The target is a UTRA domain-containing protein from Caldibacillus: LYLGIHYGFSLVVVQEYLEQDLGLKISFAKKEFFVDETTAEDRMFLDLQDDKHIVVVKNYVYLDNANLFQYTESRHRLDKFRFVDFARRGH

The starting binder is an antibody Fv: VH: QVHLEESGGGLVKPGGSLRLSCVASGFTSRFGAMSWIRQAPGKGLEWLSYIIDRIDYTSNADSMKGRFTISRDNARSSLYLQVHSLRVEDTAVYYCARADSIKPPLTLELDHWGQGTLVTVSS VL: QSALTQPPSASGTPGQRVTISCSGSSSNIGAYGAHWYQQLPGTAPKLLIYSNNNRPSGVPDRFSGSRSGTSASLAISGLRSEDEADYYCAALDIRTNQMVFGTGTKVTVL

Structure prediction before any mutation:
């Protein structure tokens, strides 16, 4: 089980290493995106100036037995966050 | 300095229920885990359950199946263990513990322990 | 989840080295390594070694740990009478997310 909180970035490469070296089978992921009020920690690690809100991304990765394998939380300035997704048609 | 104090133990008849409490005081990391462990008289440690800070995730030992429920109240800095359908073999000291230093990968080393609360299940 | 296997007892005279084995599996000790707890008589357990070989602040350097494959070992060098206690290994299982303790080892100082 990997748990992490990050400011201004997300962590992907560590998941690939654990799957290959430990022989684990990842089944699915859930990503949640929302805007939340800033915390004192957000102000410590992000240059928020007058912003009262941040973007929170919660990423959950599950094994094929449905057990949580990884949770990461990333917190972003509103003006520095961008989400892009390419969906394949018909599959 | 982290301090954990369990309460809610006592004498109970088979089939009864109890709610155990653990109050945390002192500074704690906001990204760690709280756990319940028990120890029957003269026996070893048995892990029961943990709950992860910040997310709605719990893990339970197979022995808890359907009889024990872990929960928390962040406003009161409290951890609970609801125990139902108690049996004589549930007689034990119940400890609250915390993993307050989480680094990837999470390994759940329990670096703070309470004093324990005794549950005696007897006719 | 089966408990991690430890010898039920170990003993030595003051100044000797005592080792305690802990046998687990690829999904627990093999994946995350092991932690060790000391339980002095009548007290709560205390974290002694974490992640195979790390000592928390305040633990003397005569306590050391190691892992090989799916097994872990605790060593107590320069054995002292205050080391008389029960010792438990523990591990997290990466596949089940369950914690497991070892069966415990009673150390006696002769």
């Amino acid at each position: 089980l990997y748990l992490g909180i990050h400011y201004g970035f997300s962590l992907v490469v560590v998941q690939e290493y654990l799957e290959q070296d430990l022989g684990l089978k990842i089944s699915f992921a859930k990503k949640e995106f929302f805007v939340d009020e800033t915390t004192a920690e957000d102000r410590m690690f992000l240059d928020l100036q007058d912003d009262k809100h941040i973007v929170v991304v919660k990423n959950y990765v599950y094994l094929d037995n449905a057990n949580l394998f990884q949770y990461t939380e990333s917190r972003h300035r509103l003006d520095k966050f961008r989400f892009v997704d390419f969906a394949r048609r018909g599959h | 300095q982290v301090h954990l104090e369990e309460s809610g133990g006592g004498l109970v008849k088979p089939g009864g229920s109890l709610r155990l409490s653990c109050v945390a005081s002192g500074f704690t990391s906001r990204f760690g885990a709280m756990s319940w462990i028990r120890q029957a008289p003269g026996k070893g440690l048995e892990w029961l359950s943990y709950i992860i800070d910040r997310i709605d995730y719990t893990s339970n030992a197979d022995s808890m199946k359907g009889r024990f429920t872990i929960s928390r109240d962040n406003a009161r800095s409290s951890l609970y263990l609801q125990v139902h359908s108690l049996r004589v073999e549930d007689t034990a000291v119940y400890y609250c513990a915390r993993a307050d230093s989480i680094k990837p990968p999470l390994t759940l080393e329990l670096d703070h322990w309470g004093q324990g609360t005794l549950v005696t299940v007897s006719s | 989840q089966s408990a991690l296997t430890q010898p039920p007892s170990a003993s030595g005279t003051p100044g000797q080295r005592v080792t305690i084995s802990c046998s687990g599996s690829s999904s627990n000790i093999g994946a995350y390594g092991a932690h060790w707890y000391q339980q002095l008589p009548g007290t709560a357990p205390k974290l002694l070694i974490y992640s195979n070989n790390n000592r928390p602040s305040g633990v003397p350097d005569r306590f050391s740990g190691s892992r090989s494959g799916t097994s872990a070992s605790l060593a107590i060098s320069g054995l002292r009478s205050e080391d008389e206690a029960d010792y438990y290994c523990a591990a997290l299982d990466i596949r089940t997310n369950q914690m497991v303790f070892g069966t415990g080892t009673k150390v006696t100082v002769l």

The site combines target strand residues (L1 to I5, F69, Y71, E73), a helix carrying Y17, L18 and L22, and loop residues including L24, N65, N67 and L68. The heavy chain mainly covers the strands, while the light chain reaches the helix and loops. Numbering is sequential along each chain.

All structures and binding effects here are computed, and none has been checked by experiment. Each variant is built from and compared with the reference, meaning the best design so far.

Heavy-chain R30K, in CDR-H1, leaves predicted binding about the same. The arginine rests against target E41, and lysine adds a salt bridge to it, but heavy-chain L106 loses its backbone hydrogen bond to target L1. The two changes may offset each other, and R30 stays.

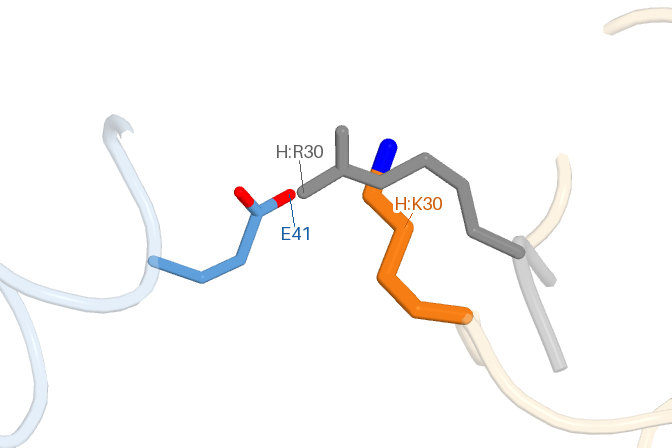
Heavy-chain R30K near target E41, with the old side chain gray, the new one orange and target residues blue. Dashes in these pictures mark polar contacts in a single prediction; the text counts only contacts that most of the models share.

Pairing heavy-chain L106F (CDR-H3) with light-chain Y32R (CDR-L1) also has little predicted effect. Phenylalanine keeps leucine's contacts with target L1 and L3, including the backbone hydrogen bond. Arginine only grazes target L1, where tyrosine bonded to the backbone. Neither edit is kept.

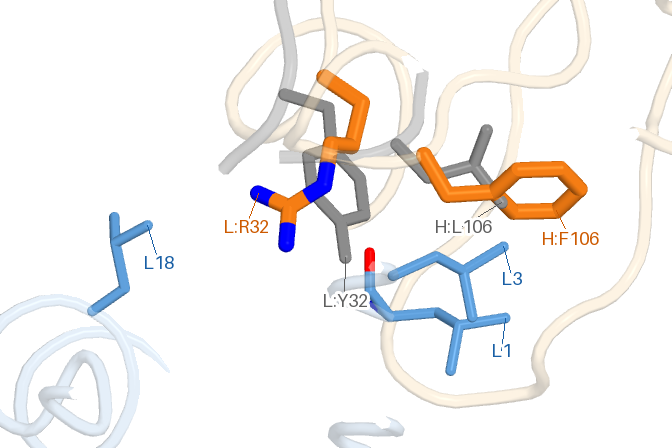
Heavy-chain L106F and light-chain Y32R with target L1, L3 and L18.

Light-chain I94V, in CDR-L3, is predicted to boost binding and becomes the reference. Isoleucine touches target L22, L24 and F69, whereas valine retains only L24. However, light-chain G30 gains a backbone hydrogen bond to target Y17, light-chain Y32 meets target L18, and light-chain R95 meets target L24. The smaller side chain may let the neighboring loops settle closer.

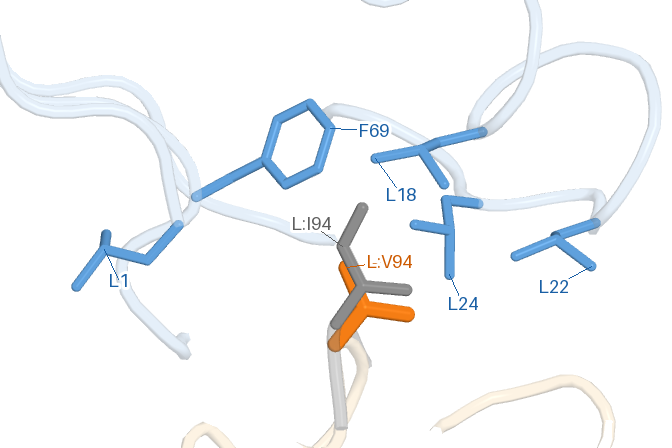
Light-chain I94V among target L1, L18, L22, L24 and F69.

With heavy-chain P105Y, in CDR-H3, predicted binding hardly moves. Proline only skims the target, while tyrosine lies against target Y2 and Q15, and heavy-chain P104 gains a backbone hydrogen bond to target L3. The added contact brings no evident benefit, so proline stays.

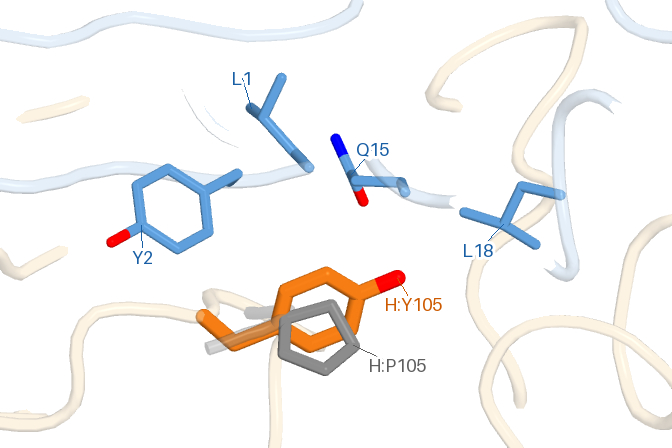
Heavy-chain P105Y beside target L1, Y2, Q15 and L18.

Heavy-chain F31R (CDR-H1) plus light-chain N97Y (CDR-L3) is predicted to diminish binding sharply. In the reference, the phenylalanine covers target L3, G4, I5 and Y71, and the asparagine bonds to the backbone of target L68. The variant cannot be placed reliably on the target. A charge on that hydrophobic patch or a bulky ring by the loop could each be responsible.

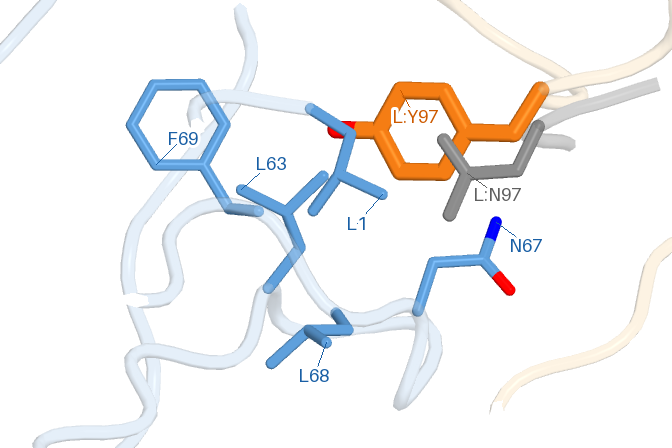
Light-chain N97Y with target L1, L63, N67, L68 and F69.

Combining heavy-chain R54I (CDR-H2) and light-chain R95Y (CDR-L3) is expected to diminish binding. Isoleucine gives up the salt bridge to target E73 and most contact with target I5. Tyrosine keeps the backbone bonds to target N65 and N67 and adds contact with target L63, but loses a hydrogen bond to the backbone of target L22. Either polar loss could matter.

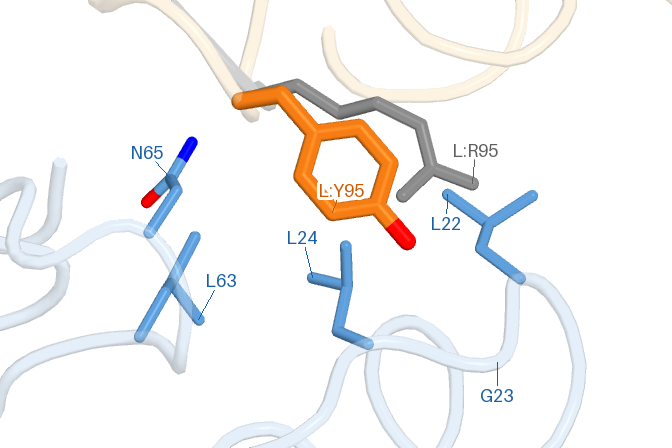
Light-chain R95Y near target L22, G23, L24, L63 and N65.

Heavy-chain A99D (CDR-H3) together with light-chain S26A (CDR-L1) is predicted to boost binding, and both enter the reference. Heavy-chain position 99 has no consistent target contact before or after, and light-chain position 26 only brushes target L22. Elsewhere, heavy-chain R30 reaches target I5 and light-chain V94 reaches target F69. An indirect effect on loop shape is plausible, though neither edit can take individual credit.

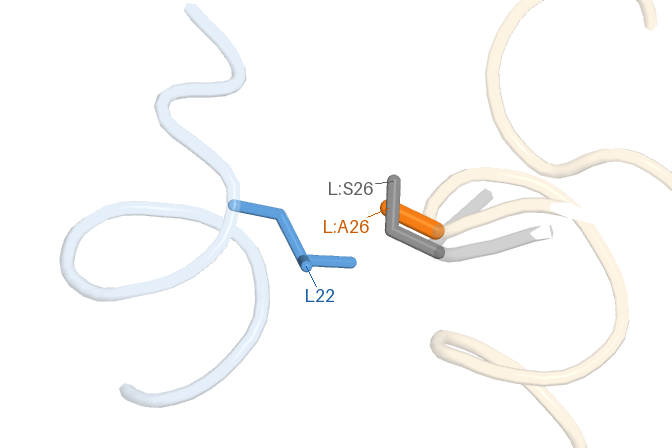
Light-chain S26A next to target L22.

Light-chain Y32H and N97A, in CDR-L1 and CDR-L3, are predicted to diminish binding greatly. Histidine preserves the hydrogen bond to target L1 but loses L18. Alanine trades the bond to target L68 for contact with N67. The backbone bonds from heavy-chain L106 and light-chain G30 also disappear, suggesting a wider shift of the interface.

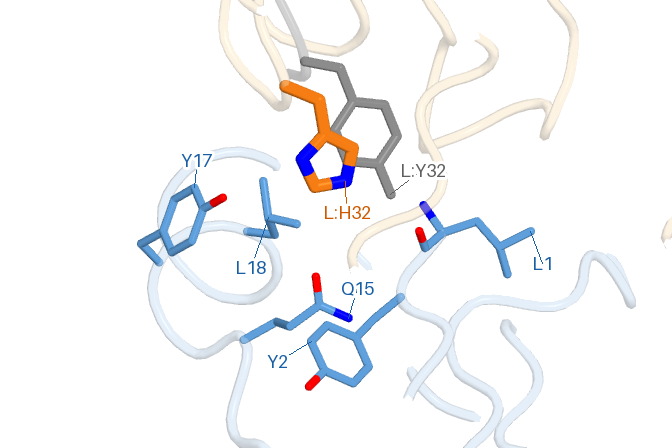
Light-chain Y32H with target L1, Y2, Q15, Y17 and L18.

Light-chain L92I, in CDR-L3, makes no appreciable predicted difference and is not retained. Leucine's faint contact with target L1 fades, while light-chain Y32 picks up a hydrogen bond to target Q15. This position seems peripheral.

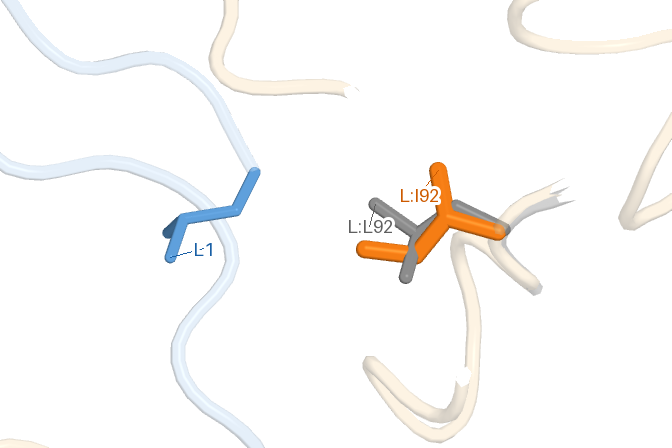
Light-chain L92I near target L1.

Heavy-chain D53L (CDR-H2) and L106F (CDR-H3) are together predicted to boost binding, giving a new reference. Position 53 stays clear of the target with either side chain. Phenylalanine keeps the backbone bond and lies against both target L1 and L3, where leucine now reaches only L3. Fuller hydrophobic coverage may help, but L106F was neutral in its earlier pairing, and D53L could act indirectly.

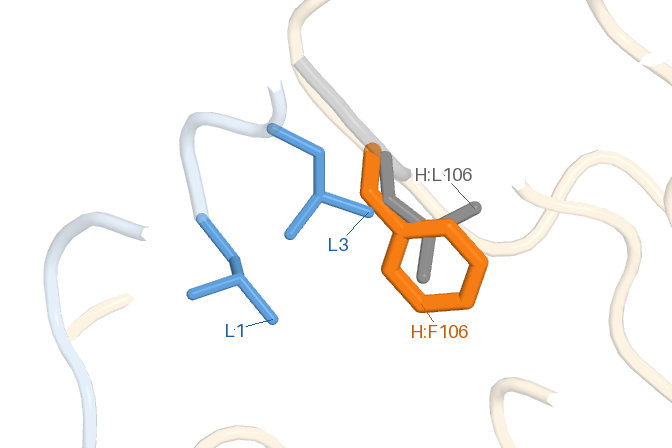
Heavy-chain L106F against target L1 and L3.

The light-chain reversion A26S, combined with light-chain V94L, is predicted to diminish binding substantially. Position 26 still only brushes target L22. Leucine adds target L18 to valine's contacts, but light-chain Y32 loses that same residue, and light-chain G30 loses its bond to target Y17. The longer side chain may be displacing CDR-L1.

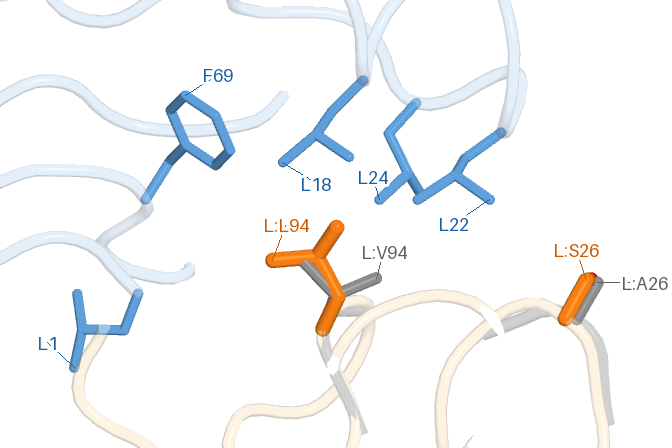
Light-chain V94L and A26S with target L1, L18, L22, L24 and F69.

Heavy-chain I55L (CDR-H2) with light-chain Y32F is also expected to diminish binding steeply. Leucine touches target Y71 just as isoleucine does. Phenylalanine sits against target L1 and L18 but lacks the hydroxyl to bond with the L1 backbone. That loss is a candidate explanation, although Y32R lost the bond in a neutral variant, and altered branching at heavy-chain position 55 may contribute.

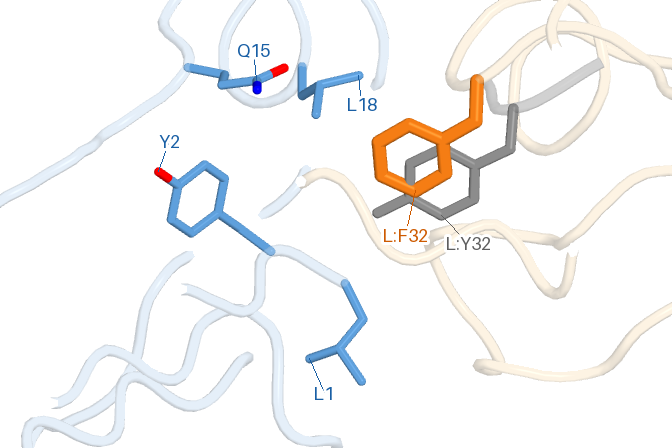
Light-chain Y32F beside target L1, Y2, Q15 and L18.

On its own, light-chain V94L is predicted to diminish binding. Leucine gains target L18 and L22, gives up L24, and again costs light-chain Y32 its contact with target L18. Since valine outperforms both isoleucine and leucine, space here appears limited. The larger drop alongside A26S suggests that alanine helps at light-chain position 26.

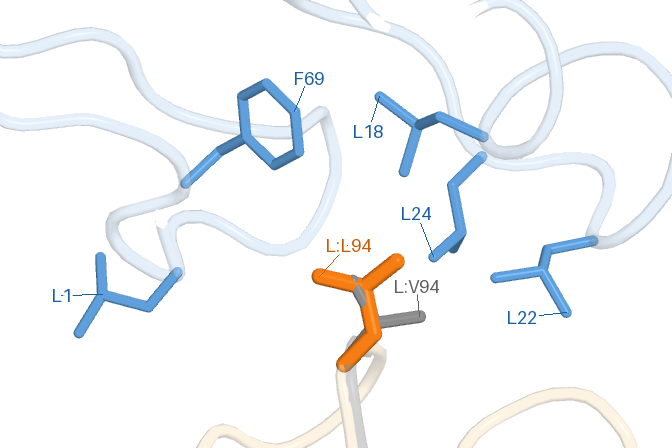
Light-chain V94L among target L1, L18, L22, L24 and F69.

Light-chain N97R is predicted to diminish binding severely. Asparagine bonds to the backbone of target L68, but with arginine the model finds no dependable arrangement of the complex. A long, charged side chain probably cannot be accommodated against this loop.

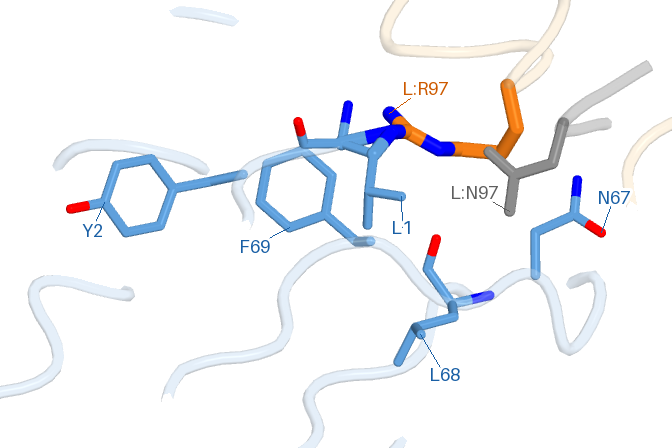
Light-chain N97R with target L1, Y2, N67, L68 and F69.

For light-chain N97T, predicted binding is essentially unchanged, and asparagine stays. Threonine loses the hydrogen bond and makes only glancing contact with target N67 and L68. A compact polar side chain may therefore matter more than that particular bond.

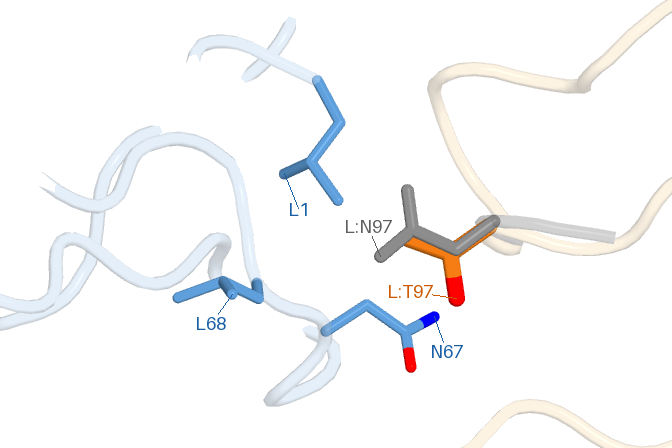
Light-chain N97T near target L1, N67 and L68.

Heavy-chain P104N (CDR-H3) plus light-chain R95N is predicted to diminish binding. The heavy-chain asparagine keeps proline's contact with target Y2 and adds a hydrogen bond to the backbone of target L3. The light-chain asparagine retains its backbone bonds but no longer reaches target L24. Other light-chain contacts with target Y17, L18 and F69 vanish too, perhaps outweighing the gain.

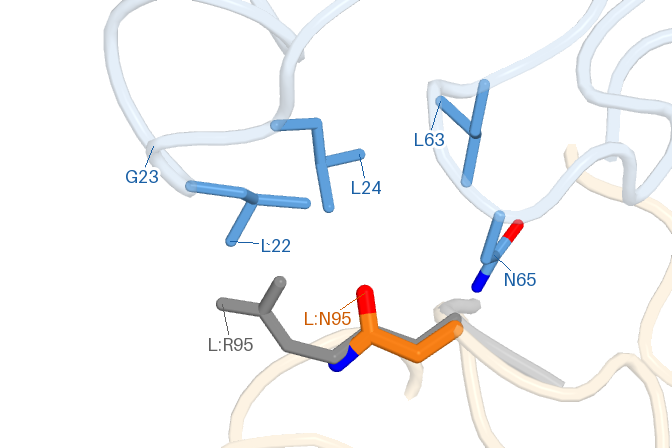
Light-chain R95N with target L22, G23, L24, L63 and N65.

Heavy-chain R54Y with light-chain R95P is likewise expected to diminish binding. Tyrosine keeps contact with target I5 but replaces the salt bridge to E73 with a hydrogen bond. Proline preserves the contacts with target L24, N65 and N67. Heavy-chain R30 also loses the salt bridge it makes to target E41 in the reference, so weaker charge pairing is a plausible cause.

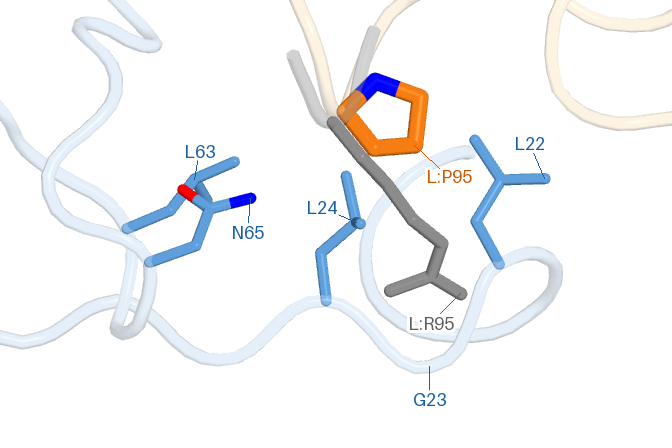
Light-chain R95P beside target L22, G23, L24, L63 and N65.

Heavy-chain Y57R, in CDR-H2, is predicted to diminish binding. Both side chains touch target L68, but an aromatic ring probably suits that leucine better than a flexible, charged group. Light-chain G30 also loses its bond to target Y17, while light-chain Y32 gains one to target Q15.

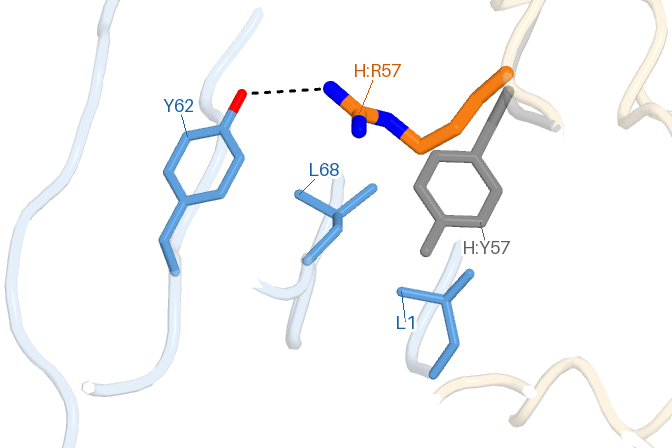
Heavy-chain Y57R near target L1, Y62 and L68.

The best design carries heavy-chain D53L, A99D and L106F with light-chain S26A and I94V. It is predicted to bind much better than the start, with moderate confidence in the modeled interface.

Its sequence is: VH: QVHLEESGGGLVKPGGSLRLSCVASGFTSRFGAMSWIRQAPGKGLEWLSYIILRIDYTSNADSMKGRFTISRDNARSSLYLQVHSLRVEDTAVYYCARDDSIKPPFTLELDHWGQGTLVTVSS VL: QSALTQPPSASGTPGQRVTISCSGSASNIGAYGAHWYQQLPGTAPKLLIYSNNNRPSGVPDRFSGSRSGTSASLAISGLRSEDEADYYCAALDVRTNQMVFGTGTKVTVL

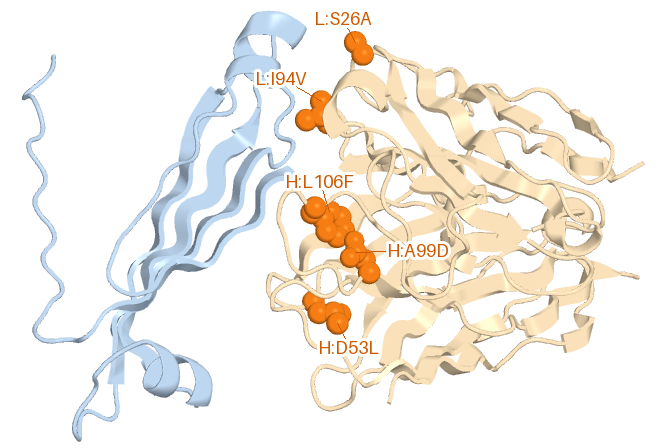
The final complex, with the target pale blue, the binder pale orange and the changed side chains as orange spheres.

Against this target, the predictions favor hydrophobic coverage of the strands by heavy-chain F31, I52, I55 and F106, with Y57 against target L68. Heavy-chain R30 and R54 supply positive partners for target E41 and E73, despite the like charge of nearby target R75. Heavy-chain D99 and L53 belong to favorable pairs but make no steady contact themselves.

On the light chain, the predictions favor a small hydrophobic valine at 94, alanine at 26, and compact, polar asparagine or threonine at 97. Light-chain Y32, touching target L1 and L18, and R95, touching target L24 and bonding through its backbone to N65 and N67, are worth keeping, although both were changed only in pairs. The clearest things to avoid are larger aliphatic side chains at light-chain 94 and arginine at light-chain 97 or heavy-chain 57. Extra contact at one position is not enough, especially when it costs neighboring loops their own.